# Mutating a minibinder against a Nocardia polyketide cyclase

The target is a polyketide cyclase from Nocardia.

Target sequence: MASDMFYSGPDLATLHREYAAEGRIDDAAPIRSSHEIVIEAPAARVWAVVSDVRNWPSWYPGFELKSLSEVSPGGTFQWKLGSGAVSSTFAVVAADRELTWSGKSLWIKAIDRHVLEPLDDTRTKVTVSESMGGLLLPLFYSNDKVRKVQEVRLSALKAAAEKA

Starting binder: GLSLADMLLLVLVSAFNGDPDAEEYFEAFFEVAEDNLEELKEVLDDLIKQAEKSGSPKAKFIIKILKALKKEVIKEIEEEEQ

Structure prediction before any mutation:
């Protein structure tokens, strides 16, 4: 829709503090997707893999890490997933429970939220949710494209966590 | 290589024509644009001026897009000056 093409959303600071840090994505954004998977590993093991962002290039196809300060609220990382660089800031780093960040590439802003739910001592449900907003974004991206990226990430995380 | 103006035009034309390669053109443009925001602003100013002179019925929609993009670029420049 034409209105979706012109959606800019809240500024990055607002997205970070009022959405990402508060367990929310931007529900008004035209690009949104959520996907979940069951990983046959305890939550602590899944957490050890997903929170070790420095090691993501070893298991996550196409992920490139340019820099990382620390994996804690306010920590930053610069990265790529096949395309232009993204600058991200961690909003929630809750051991065994949640890894969430806000990110930006030029005027495109996103929230990427990963929630871990132990199903029992040997299985964890991981849900990834993302919102993306910015001028012209729907011309080049779609909910289906985000979902496919989420599917690849969660499948790779599953393989890595179950192998550990 | 392509100028920044050529890259922007390729992105817009390809997107509106449904070119399956539009995303790749967008990504290439973004990589160059992020380090060249002042040049991008000048490119947008020139394209808006050209579109305003054209008289084409479709120029109104393109001008709206270019002006919106210029506003975003100005915001980005101002944020970097902090």
């Amino acid at each position: 829709m034409a209105s979706d093409m012109f959606y800019s959303g809240p500024d990055l600071a607002t997205l970070h503090r009022e959405y990402a840090a508060e367990g929310r994505i931007d529900d008004a954004a035209p690009i949104r997707s959520s996907h979940e998977i069951v990983i046959e590993a305890p939550a602590a093991r899944v957490w050890a893999v997903v929170s070790d962002v420095r090691n993501w290039p070893s298991w996550y196809p196409g992920f490139e890490l340019k820099s990382l300060s620390e994996v804690s609220p306010g920590g930053t990382f610069q990265w790529k997933l096949g395309s232009g660089a993204v600058s991200s800031t961690f909003a929630v780093v809750a051991a065994d429970r949640e890894l969430t960040w806000s990110g930006k590439s030029l005027w495109i802003k996103a929230i990427d939220r990963h929630v871990l739910e132990p199903l029992d001592d040997t299985r964890t449900k991981v849900t990834v949710s993302e919102s993306m907003g910015g001028l012209l974004l729907p011309l080049f991206y779609s909910n289906d494209k985000v979902r496919k990226v989420q599917e690849v990430r969660l499948s790779a995380l599953k393989a890595a966590a179950e192998k550990a | 290589g392509l100028s920044l103006a050529d890259m922007l035009l390729l992105v817009l034309v390809s997107a509106f024509n449904g070119d399956p390669d539009a995303e790749e053109y967008f990504e290439a443009f973004f990589e160059v644009a992020e380090d060249n925001l002042e040049e991008l602003k000048e490119v947008l100013d020139d394209l808006i001026k050209q579109a305003e002179k054209s008289g084409s019925p479709k120029a109104k929609f393109i001008i709206k897009i270019l002006k919106a993009l210029k506003k975003e670029v100005i915001k980005e420049i101002e944020e970097e000056e902090q």

All structures and outcomes here are computed predictions, and none has been tested experimentally.

## V11A

Is V11A an upgrade over the starting binder?

Prediction: Yes, it's an upgrade.

In the binder's first helix, V11 rests against the target's F140. Alanine gives up that contact, while binder E23 reaches F140 and binder F26 meets target L139. Other contacts fade, including those of binder A15 and A22 with F140. The smaller side chain may let the helices settle differently around this hydrophobic patch. This variant becomes the parent.

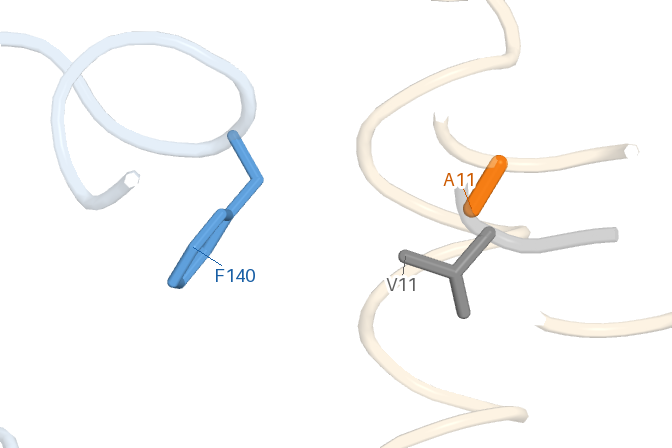
V11A near target F140, with the old side chain in gray, the new one in orange and target residues in blue. Only one of the repeated predictions is pictured each time, with dashes for its possible hydrogen bonds; the description keeps to bonds found in a majority of the models.

## I63A

Which binds more tightly, the I63A variant or the parent?

Prediction: The parent does.

Position 63, in the binder's fourth helix, has no lasting target contact with either side chain, so the interface doesn't explain the loss. Isoleucine may help support the binder's own fold. I63 stays.

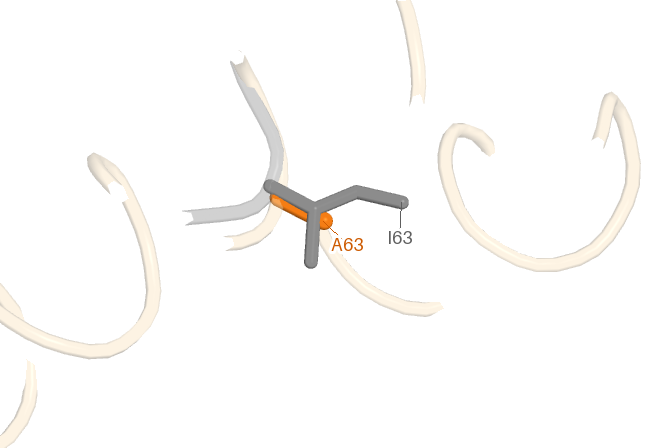
I63A, with no target residue close enough to draw.

## L12V+E23D

Does L12V+E23D weaken binding?

Prediction: Yes, by a large margin.

Binder L12, in the first helix, grazes target L136 and L139, and valine loses that touch. In the second helix, D23 keeps glutamate's salt bridge to target K145 and its contact with F140, but no longer nestles against the lysine. Binder F61 also loses target M5. Either shortened side chain could be responsible, and neither is kept.

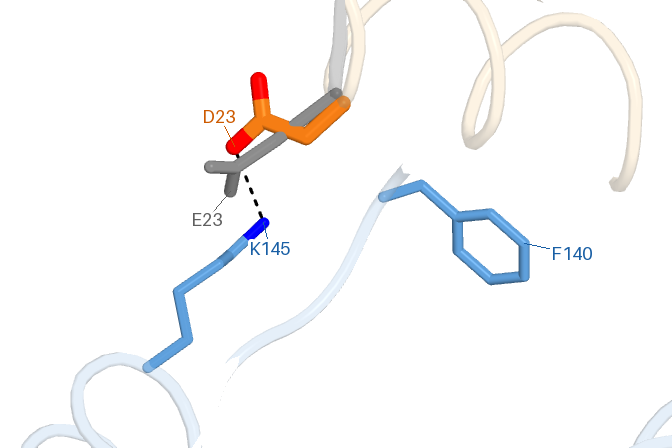
E23D with target F140 and K145.

## L12Y+F61W

Does L12Y+F61W increase binding, decrease it or leave it unchanged?

Prediction: Binding decreases sharply.

In the parent, binder F61 lies against target M5 and F6 from the fourth helix, while L12 skims the target's L136 and L139. The variant has no reliable modelled placement, so its contacts can't be read. Two larger aromatics may crowd the interface or the binder's core. The parent stands.

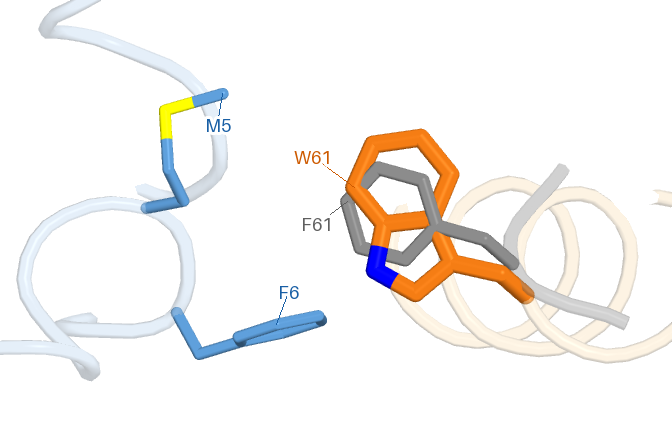
F61W with target M5 and F6.

## E31R+L69F

Would you expect E31R+L69F to destabilise the complex?

Prediction: Yes, probably severely.

Binder E31, in the second helix, touches target S83, and L69, in the fourth, fits against target W107 and L135. How this variant docks is uncertain. Arginine reverses a charge near target K80, and phenylalanine may be too bulky for leucine's place, but the two effects can't be separated. Both mutations are dropped.

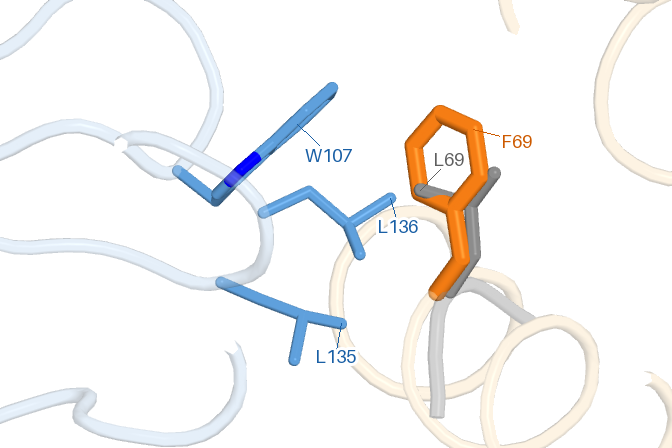
L69F with target W107, L135 and L136.

## E23T

What, if anything, should E23T do to binding strength?

Prediction: Probably nothing.

Threonine trades the binder's salt bridge with target K145 for hydrogen bonds to that lysine and to the backbone of target F140. Elsewhere, binder E27 loses its salt bridge to K145, while E31 gains one to target K80. The exchanges seem to balance, suggesting that position 23 needs no charge. The parent keeps E23.

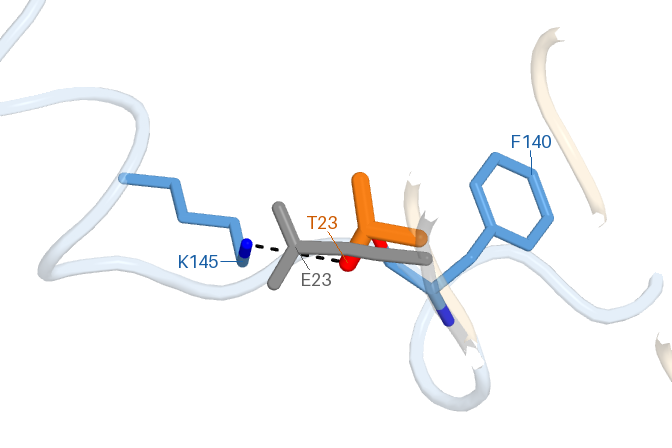
E23T with target F140 and K145.

## F30M

Is F30M an upgrade over the parent?

Prediction: Yes, it improves binding.

From the second helix, binder F30 touches target L106, W107 and F140. Methionine holds on to L106 and W107 but releases F140, which binder A11, A15 and A22 now contact. A few contacts go, including binder F26 with target L139. A slimmer, flexible hydrophobic side chain may let the neighbors close around F140. The new parent is V11A+F30M.

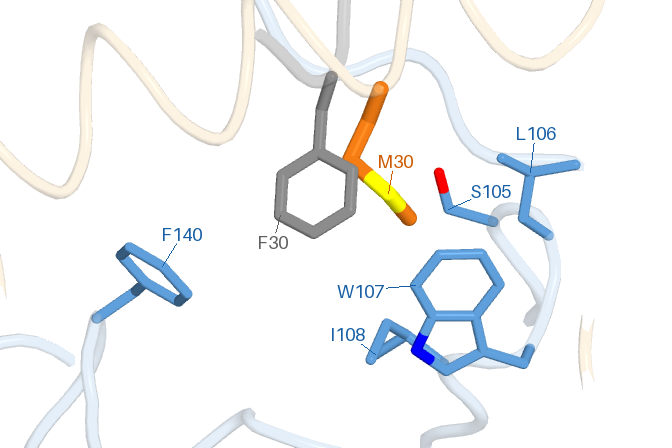
F30M with target S105, L106, W107, I108 and F140.

## K64R

Which binds more tightly, the K64R variant or the parent?

Prediction: Neither; they look equivalent.

Binder K64, in the fourth helix, leans on target F6, and arginine does the same. Both offer the ring a long side chain with a positive tip, which may be why the swap matters so little. K64 stays.

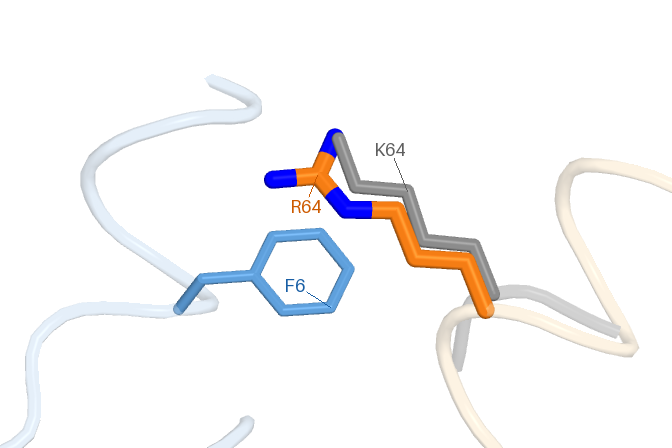
K64R with target F6.

## F61H

Does F61H weaken binding?

Prediction: Yes, greatly.

Where binder F61 sits snugly against target M5 and F6, histidine only brushes them. Its smaller, more polar ring is probably a poor partner for these greasy side chains. The parent is unchanged.

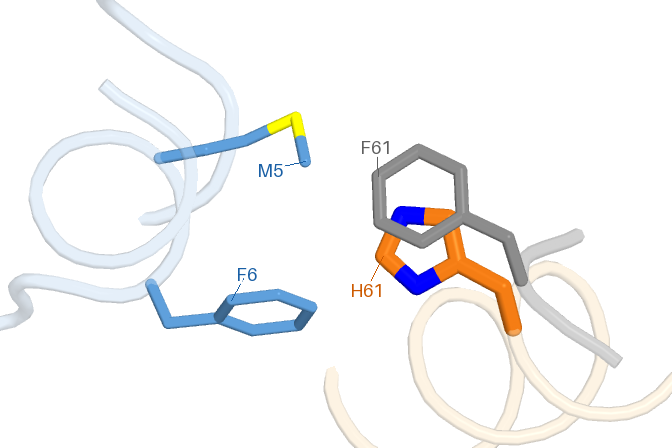
F61H with target M5 and F6.

## L12M+A15F

Is binding increased, decreased or unchanged by L12M+A15F?

Prediction: It is strongly decreased.

Binder A15, in the first helix, tucks against target L139 and F140, with L12 at the edge of the same patch. The variant yields no trustworthy arrangement of the complex. A phenyl ring may not fit where a methyl group sat, although L12M could also contribute. Neither is carried forward.

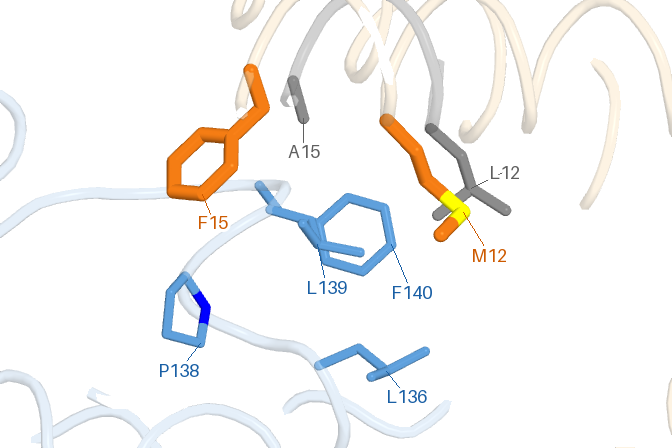
A15F and L12M with target L136, P138, L139 and F140.

## L10N+F61L

Would you expect L10N+F61L to destabilise the complex?

Prediction: No, its stability likely stays the same.

Position 10, in the binder's first helix, makes no persistent target contact before or after. Leucine at 61 preserves the contacts with target M5 and F6. Set beside histidine, this suggests that hydrophobic character matters more there than a ring. With no gain, the parent stands.

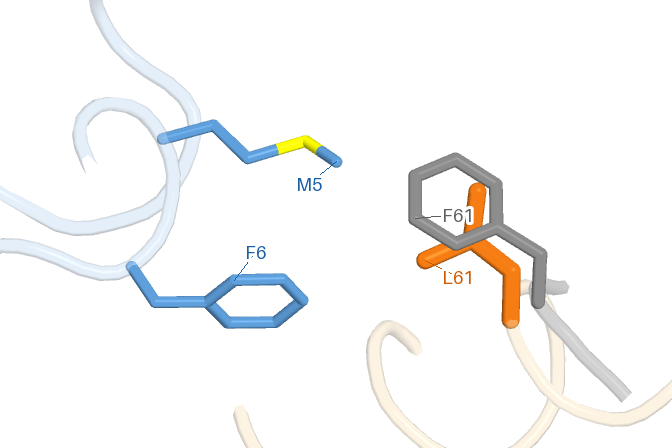
F61L with target M5 and F6.

## E23T+E27D

What would you expect E23T+E27D to do to binding?

Prediction: Probably strengthen it.

Binder T23 again replaces the salt bridge with hydrogen bonds to target K145 and the F140 backbone, and it stays against Y141. One helical turn along, D27 keeps glutamate's hydrogen bond to target Y141 and loses the one to S83, but now lies against S83 and G84 as well as Y141.

Shorter polar side chains may fit this surface more closely. E23T alone was neutral in an earlier parent, which points to E27D or the pairing, though E27D is not tested alone. Both join the parent.

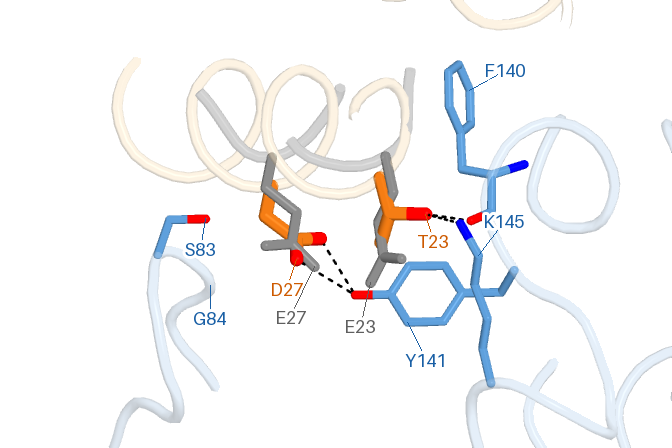
E27D and E23T with target S83, G84, F140, Y141 and K145.

## F16L+A22F

Is F16L+A22F an upgrade over the parent?

Prediction: No, it's a major downgrade.

Binder F16, in the first helix, contacts target L139, which leucine scarcely reaches. In the second helix, A22 only grazes target F140, whereas phenylalanine presses against both L139 and F140. Binder I65 also loses target M5. The loss may reflect weaker packing at 16, crowding at 22, or both. Neither mutation is kept.

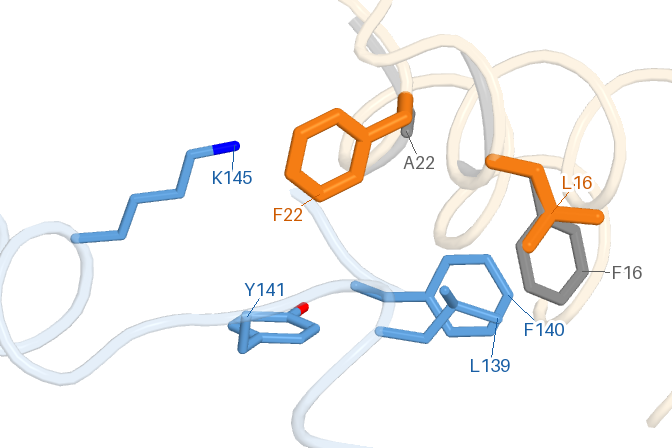
A22F and F16L with target L139, F140, Y141 and K145.

## A22P

Which binds more tightly, the A22P variant or the parent?

Prediction: The parent, by far.

Proline touches target F140 more firmly than alanine does, and binder D21 gains a salt bridge to target K145, while binder I65 loses M5. These contacts hardly explain so large a drop. Proline's rigid ring may distort the second helix or nudge the binder out of position. A22 stays.

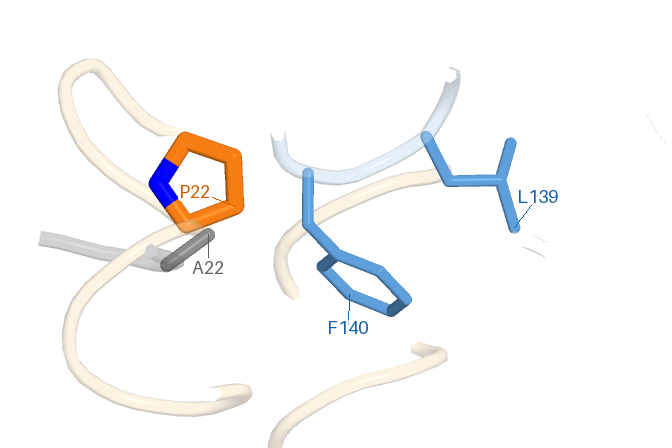
A22P with target L139 and F140.

## K64M

Does K64M weaken binding?

Prediction: No, binding looks unaffected.

Methionine keeps the contact with target F6, and binder I65 now touches that ring too. Since lysine, arginine and methionine perform alike, a long side chain seems sufficient here, charged or not. The parent retains K64.

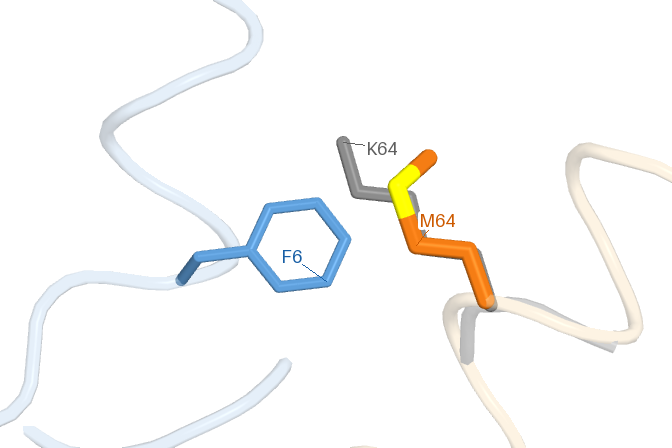
K64M with target F6.

## E24Y

Does E24Y increase binding, decrease it or leave it unchanged?

Prediction: It leaves it unchanged.

Binder E24, in the second helix, makes only glancing contact with target S83, and tyrosine finds no stable partner on the target. The position seems too peripheral to matter much, and E24 stays.

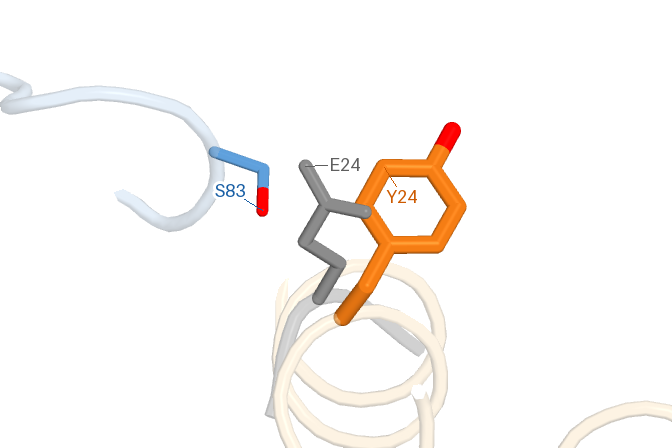
E24Y with target S83.

## The final design

The best design is V11A+E23T+E27D+F30M. It is predicted to bind far better than the starting binder, and its interface is modelled with confidence.

Final binder: GLSLADMLLLALVSAFNGDPDATEYFDAFMEVAEDNLEELKEVLDDLIKQAEKSGSPKAKFIIKILKALKKEVIKEIEEEEQ

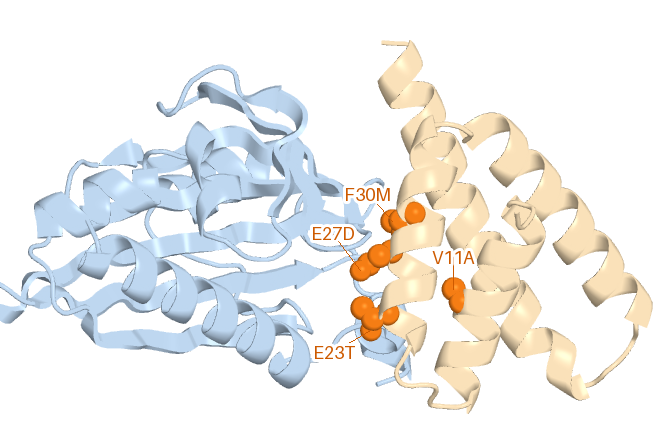
The final complex, with the target in pale blue, the binder in pale orange and the side chains that differ from the start as orange spheres.

## What this target wants from a binder

The predictions favor a hydrophobic face without excess bulk. Around target L139 and F140, that means alanine at binder positions 11, 15 and 22, flanked by F16 and F26. Against target L106 and W107, methionine at 30 is preferred to phenylalanine.

On the fourth helix, position 61 favors a hydrophobic side chain, phenylalanine or leucine, near target M5 and F6. Position 64 accepts lysine, arginine or methionine. Binder I65, A68 and L69 extend this surface across target L135, L136 and W107.

At the polar edge, the models favor short hydrogen-bonding side chains: T23 for target K145 and the F140 backbone, paired with D27 for target Y141. Binder E31 and E76 form salt bridges with target K80 and K104, though their individual value is untested.

The predictions argue against histidine at 61, proline at 22 and trimming I63 to alanine. They also suggest caution with replacing L12 or adding aromatic bulk at 15, 22, 61 or 69, although those losses all come from paired mutations.